# Nanobody mutations against a DUF6881 domain-containing protein

The target is a DUF6881 domain-containing protein from Actinomycetes, and the sequence used may represent a single domain. The binding site combines loops rich in acidic residues with strands bearing aromatic side chains. The binder, a 120-residue nanobody, approaches it mainly through CDR2 and CDR3.

Target sequence: MEYIRVDWIHELEDEPVTYLSEIGEGRYEIRKVQIFRDGRTEWADAEHETATVGLSEIPFLSLEEIDSQSEFVSSLISAEDFEQAWIRARES

Starting nanobody: EVQLVESGGGLVQPGGSLRLSCAASGFTFSDYGMAWFRQAPGKEREFVAESNRYRSTRYGASVVGRFTMSRDDSKNTVYLQMNSLRAEDTAVYYCAARDGKHGPFIPAYWGQGTLVTVSS

Modelled complex:
């Protein structure tokens, strides 16, 4: 498992500013948390998708490919950091 | 078949104005964020403007105050009104659709581009 954080640099209030992704076999995203500027969250997994959040439908990009875009900054995070965010998103 | 077709590019003098259009088909237009990008010769593609899936707008620093993006859902079309044009605005302008639901890192669809040349 690989855990990736992507920060999206923008000034909008209605789009997420941070994406946390759990990456599984074949580089497919298996859990996602989206975090907004005001701290609210949305989440997705294989059995939960809404009109506003869903899992990537292609293999997740490499950190280099994401970072090549000036709007985005990617980094690795720990499984523990991801799980804490996941629990909070599910409880809200 | 998904299509994004830009139009309205051309030659204009500095200080002039142009209005670009991008007609979309083949997807649920109202569910996508729409954006304009541009690429000048020998340079990397630059973000210009976005009207996101919630219709909020934002602009690149180099064009804020001069360009205005608008969106007409009844025609599946977005527009870019470009005022006070400068030589550095010369570029191929691309329309893009972004799937914010599944991840904005890769726009889902791109148009072919329309050339804008600002020259005296």
């Amino acid at each position: 498992m690989e855990y990736i954080r992507v920060d999206w640099i923008h000034e909008l209030e209605d789009e997420p500013v941070t994406y946390l992704s759990e990456i599984g076999e074949g580089r497919y995203e298996i859990r996602k948390v989206q975090i907004f500027r005001d701290g609210r969250t949305e989440w997705a997994d294989a059995e939960h998708e809404t009109a506003t959040v869903g899992l990537s439908e292609i293999p997740f990009l490499s950190l280099e490919e994401i970072d090549s875009q000036s709007e985005f900054v990617s980094s690795l995070i720990s499984a523990e950091d991801f799980e804490q965010a996941w629990i909070r998103a599910r409880e809200s | 078949e998904v299509q994004l077709v830009e139009s309205g590019g051309g030659l204009v003098q500095p200080g002039g104005s142009l209005r670009l259009s991008c007609a979309a088909s083949g997807f649920t237009f109202s569910d996508y964020g729409m954006a304009w990008f541009r690429q000048a010769p020998g340079k990397e593609r630059e973000f210009v403007a976005e009207s996101n899936r919630y219709r909020s707008t934002r602009y690149g620093a180099s064009v804020v105050g001069r360009f205005t993006m608008s969106r007409d859902d009844s025609k599946n079309t977005v527009y870019l009104q470009m005022n006070s044009l400068r030589a550095e605005d010369t570029a191929v302008y691309y329309c893009a659709a972004r799937d914010g639901k599944h991840g904005p890192f890769i726009p889902a669809y791109w148009g072919q581009g329309t050339l804008v040349t600002v020259s005296s």

All structures and binding outcomes here are predicted, not measured. Numbering is sequential along each chain and follows no antibody scheme. Each round mutates the reference, the best nanobody up to that point, and is compared with it.

## 1. K101H/P104G

In CDR3, K101 forms a salt bridge with target E49 and lies along target T50 to G54, while P104 rests against target W8, Y19 and F72. The predicted consequence of K101H/P104G is greatly weakened binding. H101 touches only target V53 and G54, and G104 trades the aromatic contacts for a backbone hydrogen bond to target Y19. Either loss could contribute.

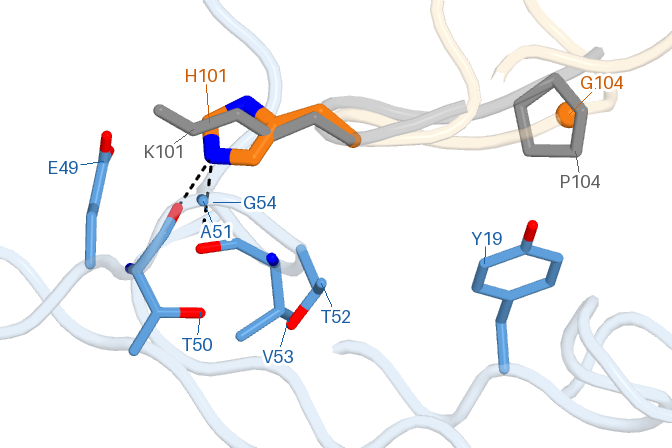
K101H/P104G near target Y19 and E49 to G54, with old side chains in gray, new ones in orange and target residues in blue. Dashes in these pictures mark polar contacts in a single prediction; a bond that most other predictions lack is treated as absent in the text.

## 2. R98W

R98 in CDR3 pairs with the carboxylate of target E71. Once R98W is introduced, the modelled interaction weakens sharply. The variant cannot be placed reliably on the target, so its contacts are unknown. Loss of the charge and the bulk of the indole are both plausible causes.

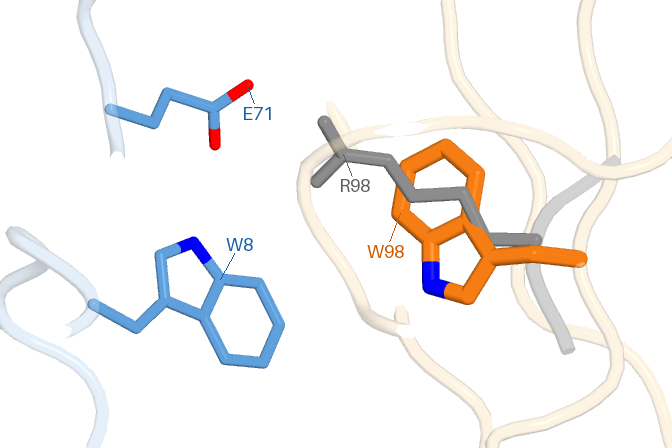
R98W overlaid on the earlier design's pose, with target W8 and E71.

## 3. K101H

This round alters only K101, the partner of target E49. K101H is expected to weaken binding greatly. The histidine hydrogen-bonds to target E49 and the nearby backbone, but the salt bridge is gone and the pose shifts, pulling binder N52 away from target L12, D14 and E15. A short, mostly neutral ring appears to be a poor substitute for a long cation here.

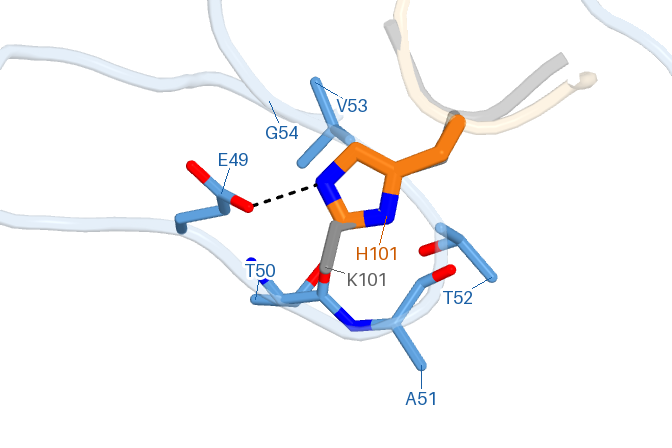
K101H with target E49 to G54.

## 4. H102T

H102 in CDR3 lies against target G54, L55 and E57, hydrogen-bonding to E57 and, through its backbone, to target K32. The binder bearing H102T is predicted to engage the target far less tightly than the reference does. Threonine keeps the backbone bond and touches target L55 and S56, but loses E57 as the pose shifts. It is probably too short to replace the imidazole.

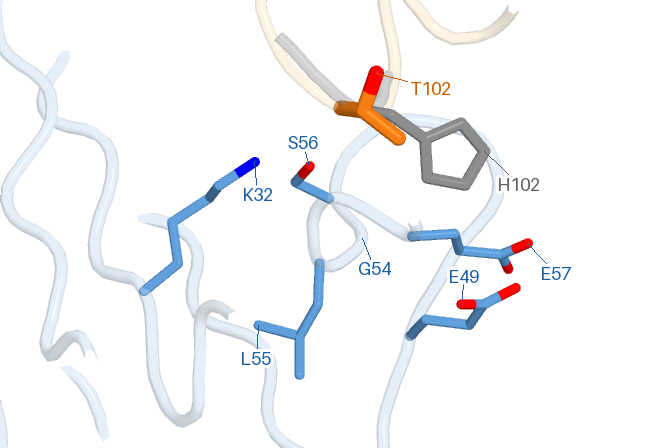
H102T with target K32, E49 and G54 to E57.

## 5. N52D/P104G

N52 in CDR2 touches target L12 and hydrogen-bonds to target D14 and E15, while P104 sits among the target's aromatic rings. In predicted binding, the N52D/P104G variant is severely impaired. The pose shifts, D52 makes no lasting contact, and G104 offers only a backbone hydrogen bond to target E15. Repulsion between aspartate and the acidic loop is plausible, but cannot be separated from the loss of proline.

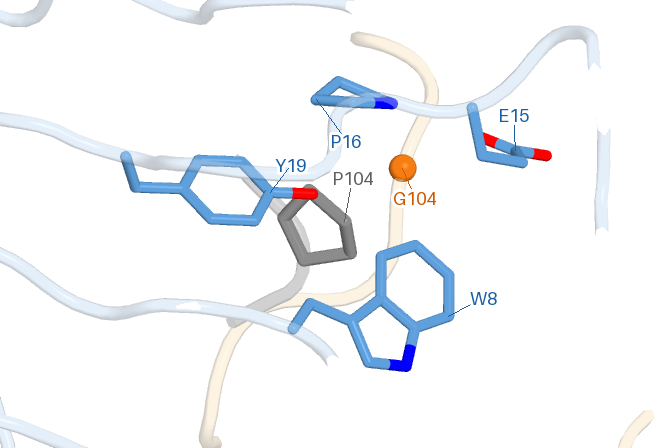
P104G with target W8, E15, P16 and Y19, the old binder overlaid on the new pose.

## 6. R58Y

R58 in CDR2 contacts target H10 and L12 and forms a salt bridge with target E71. The predicted consequence of R58Y is strengthened binding, and the variant becomes the reference. In a shifted pose, Y58 lies against target S70 and E71, while binder framework residues F37 and E44 reach target Q69 and S62, respectively. Binder N52 leaves the acidic loop for target E71. Similar framework contacts arise in round 3, so the contacts do not readily explain the gain.

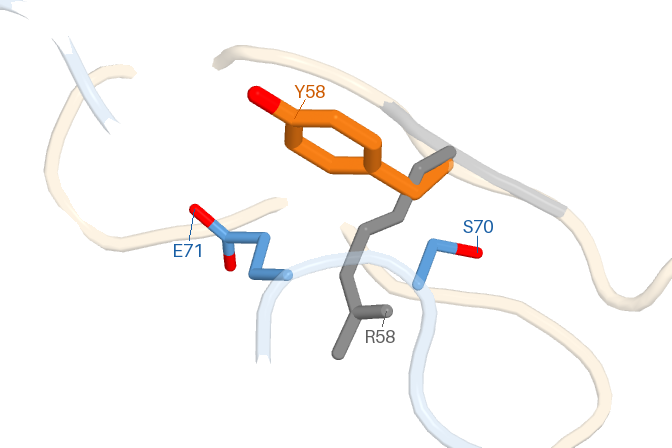
R58Y with target S70 and E71, the old binder overlaid on the new pose.

## 7. G103F

G103 in CDR3 only grazes target Y19 and K32. Once G103F is introduced, the modelled interaction weakens. The ring settles against target S56, I58, F60 and L61, and the pose shifts, returning binder N52 to target D14 and E15 while breaking the new framework contacts. The added hydrophobic packing apparently does not offset the rearrangement in this background.

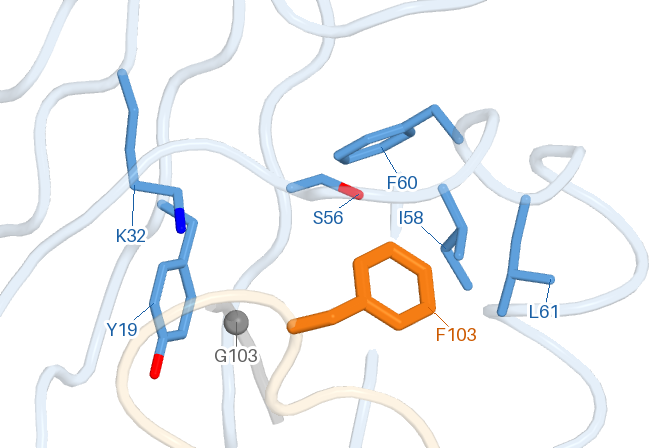
G103F with target Y19, K32, S56, I58, F60 and L61.

## 8. N52S

In the reference, binder N52 hydrogen-bonds to target E71. N52S is expected to leave binding about as it is, and is not retained. The pose shifts so that serine touches target L12 and E15 and hydrogen-bonds to target D14. The framework contacts are lost, and the gains and losses may roughly cancel.

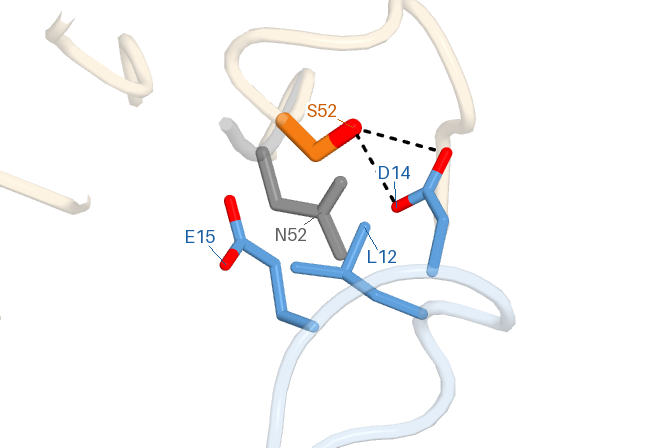
N52S with target L12, D14 and E15, the old binder overlaid on the new pose.

## 9. N52S/G103F

This round combines the two preceding mutations, replacing N52, bonded to target E71, and G103, which skims target Y19 and K32. The binder bearing N52S/G103F is predicted to engage the target more tightly than the reference does, and takes its place. The pose shifts, with S52 hydrogen-bonding to target D14 and F103 covering target S56, I58, F60 and L61. Neither mutation helps alone. Both favor a pose with CDR2 on the acidic loop, and the smaller serine may fit better than asparagine once the phenyl ring is seated.

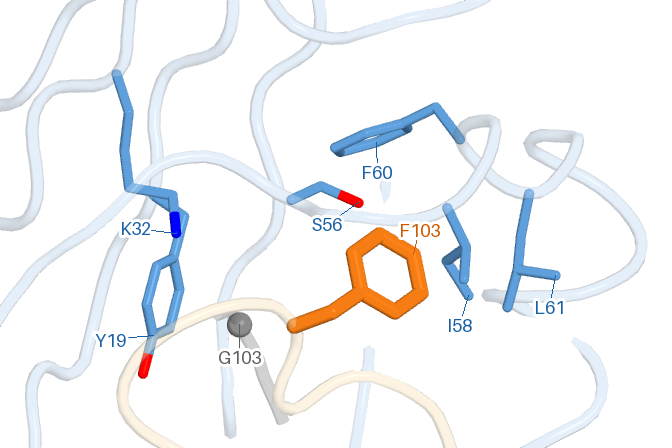
G103F in the double mutant, with target Y19, K32, S56, I58, F60 and L61.

## 10. S52K

Binder S52 sits against target L12 and E15 and hydrogen-bonds to target D14. In predicted binding, the S52K variant is severely impaired. No dependable pose emerges. Although lysine complements the loop's charge, it may be too long for this position.

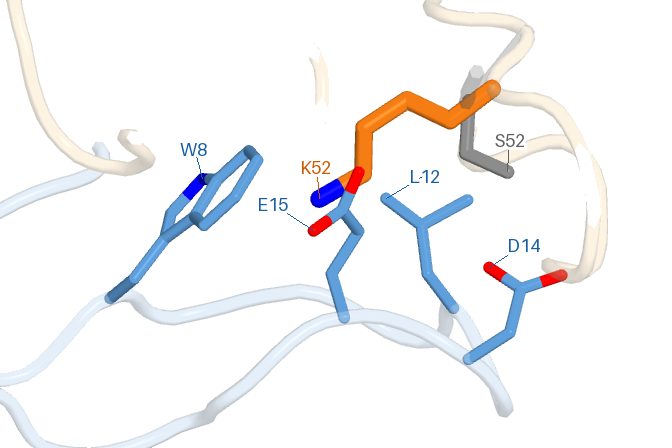
S52K overlaid on the earlier design's pose, with target W8, L12, D14 and E15.

## 11. F103Y

Binder F103 covers target S56, I58, F60 and L61. The predicted consequence of F103Y is weakened binding. Tyrosine keeps these contacts and adds a hydrogen bond to the backbone of target L61. That bond may not repay the cost of stripping water from a hydroxyl on a largely nonpolar patch.

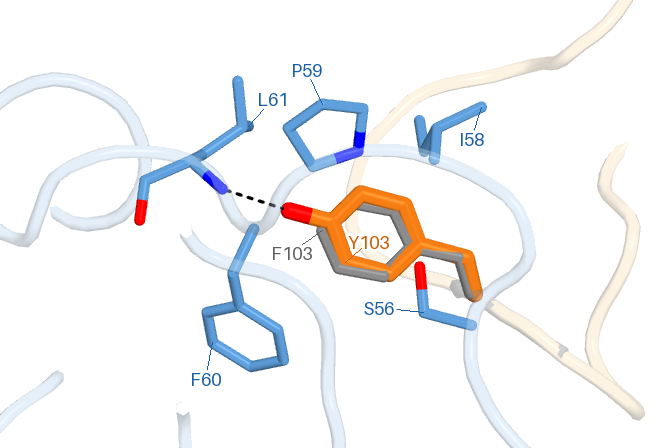
F103Y with target S56 and I58 to L61.

## 12. R53F

R53 in CDR2 forms a salt bridge with target E15 and hydrogen-bonds to the backbone of target T52. Once R53F is introduced, the modelled interaction weakens greatly. F53 touches target T52 and bonds to target E15 through its own backbone, while binder S52 and Y58 lose contacts with target H10 to L12. The arginine's charge probably helps anchor CDR2 on this loop.

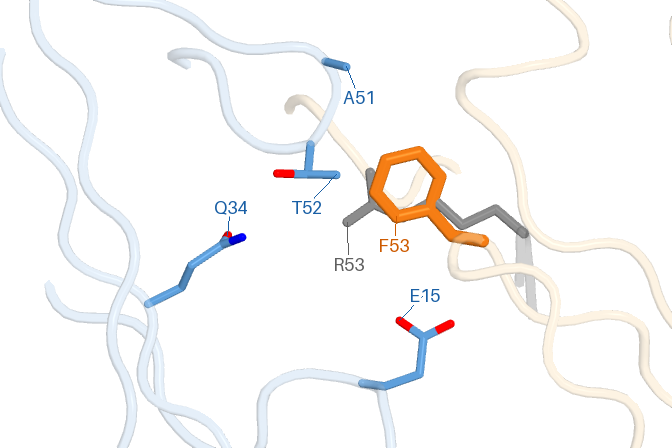
R53F with target E15, Q34, A51 and T52.

## 13. R53N/H102F

Binder R53 pairs with target E15, and binder H102 lies along target G54 to E57, hydrogen-bonding to E57. R53N/H102F is expected to weaken binding greatly. The complex cannot be modelled with confidence. Both mutations remove a partner for a target glutamate, but their effects cannot be separated.

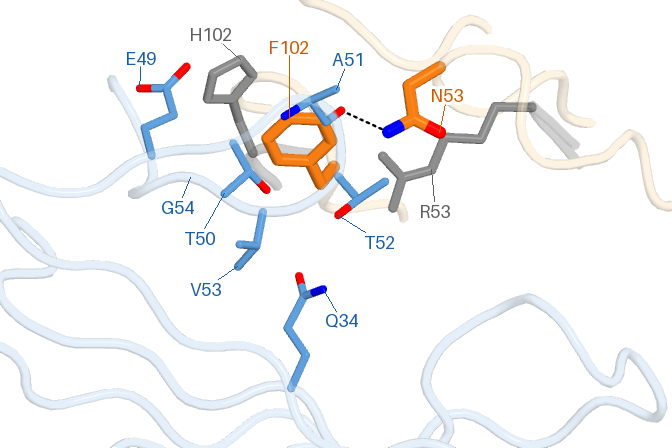
R53N/H102F with target Q34 and E49 to G54.

## 14. G100S

G100 in CDR3 has no persistent contact with the target. The binder bearing G100S is predicted to engage the target more tightly than the reference does, and is carried forward. Serine adds a hydrogen bond to target E15, which binder R53 also engages. A small donor seems to fit without displacing its neighbors, and replacing glycine may also steady the loop.

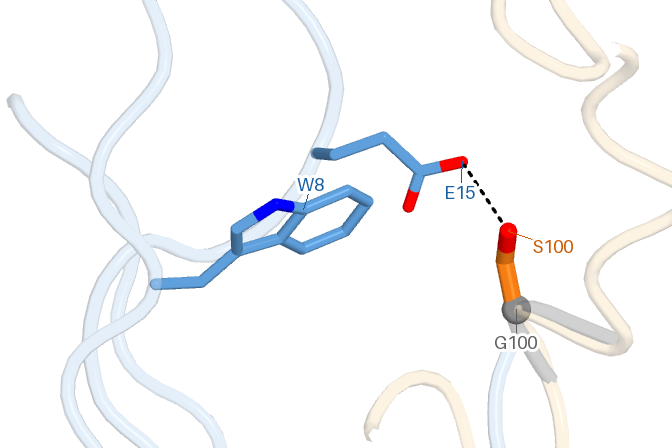
G100S with target W8 and E15.

## 15. S52K/S56T

Binder S52 and S56 both hydrogen-bond to target D14, and S52 also touches target L12 and E15. In predicted binding, the S52K/S56T variant is severely impaired. K52 forms a salt bridge with target E15, as does binder R55, but binder R53 loses its own and T56 makes no stable contact. Neither mutated residue bonds to target D14. Lysine may crowd the loop, consistent with round 10, while the effect of S56T alone is unknown.

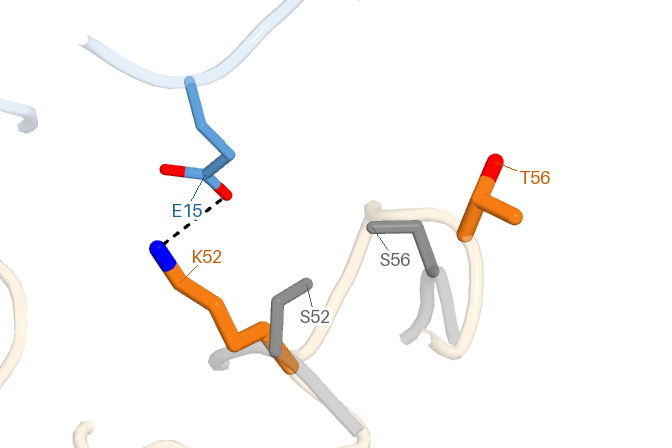
S52K/S56T with target E15, the old binder overlaid on the new pose.

## 16. F105L

F105 in CDR3 nestles among target V6, Y19, F60 and F72, with a backbone hydrogen bond to target Q69. The predicted consequence of F105L is weakened binding. Leucine keeps these partners and adds target I66, but binder P104 loses target W8. A flat ring probably fills this aromatic pocket better than a smaller, branched side chain.

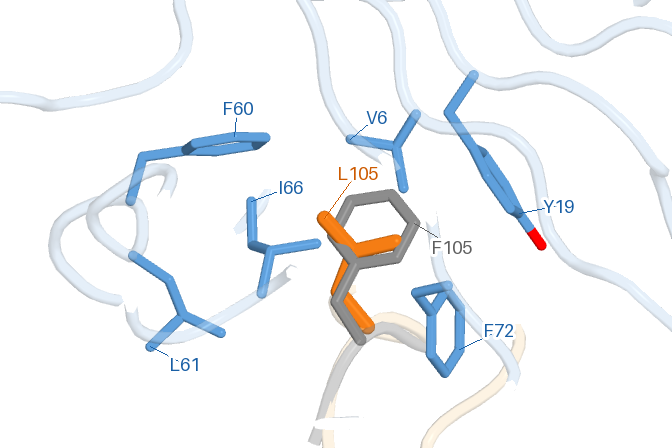
F105L with target V6, Y19, F60, L61, I66 and F72.

## The resulting design

The best design is that of round 14, carrying N52S/R58Y/G100S/G103F. It is predicted to bind far better than the starting nanobody, and its interface is modelled with confidence.

Final nanobody: EVQLVESGGGLVQPGGSLRLSCAASGFTFSDYGMAWFRQAPGKEREFVAESSRYRSTYYGASVVGRFTMSRDDSKNTVYLQMNSLRAEDTAVYYCAARDSKHFPFIPAYWGQGTLVTVSS

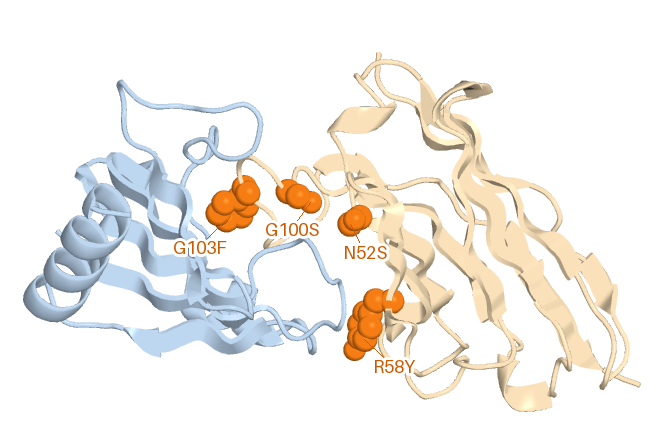
The final complex, with the target in pale blue, the binder in pale orange and side chains that differ from the start as orange spheres.

## What the target favors

The predictions favor cations at binder R53, R98 and K101, which pair with target E15, E71 and E49, respectively. Around target D14 and E15 they favor small neutral hydrogen-bond donors, namely binder S52, S56 and S100. Binder H102 supplies a longer polar reach to target E57. Position 58 favors tyrosine over arginine, and in the final pose its ring lies on target H10 to L12.

The hydrophobic surface favors phenylalanine at binder position 105 and, together with S52, at position 103. Binder P104 rests on target W8 and Y19, although it is never mutated alone.

The predictions disfavor removing any of the three cations, placing lysine at position 52, shortening H102, adding a hydroxyl to F103 or replacing F105 with leucine. Aspartate at position 52 and glycine at 104 are suspect, but appear only in double mutants. An extra contact does not guarantee better predicted binding, and mutations that fail to help singly can do so together.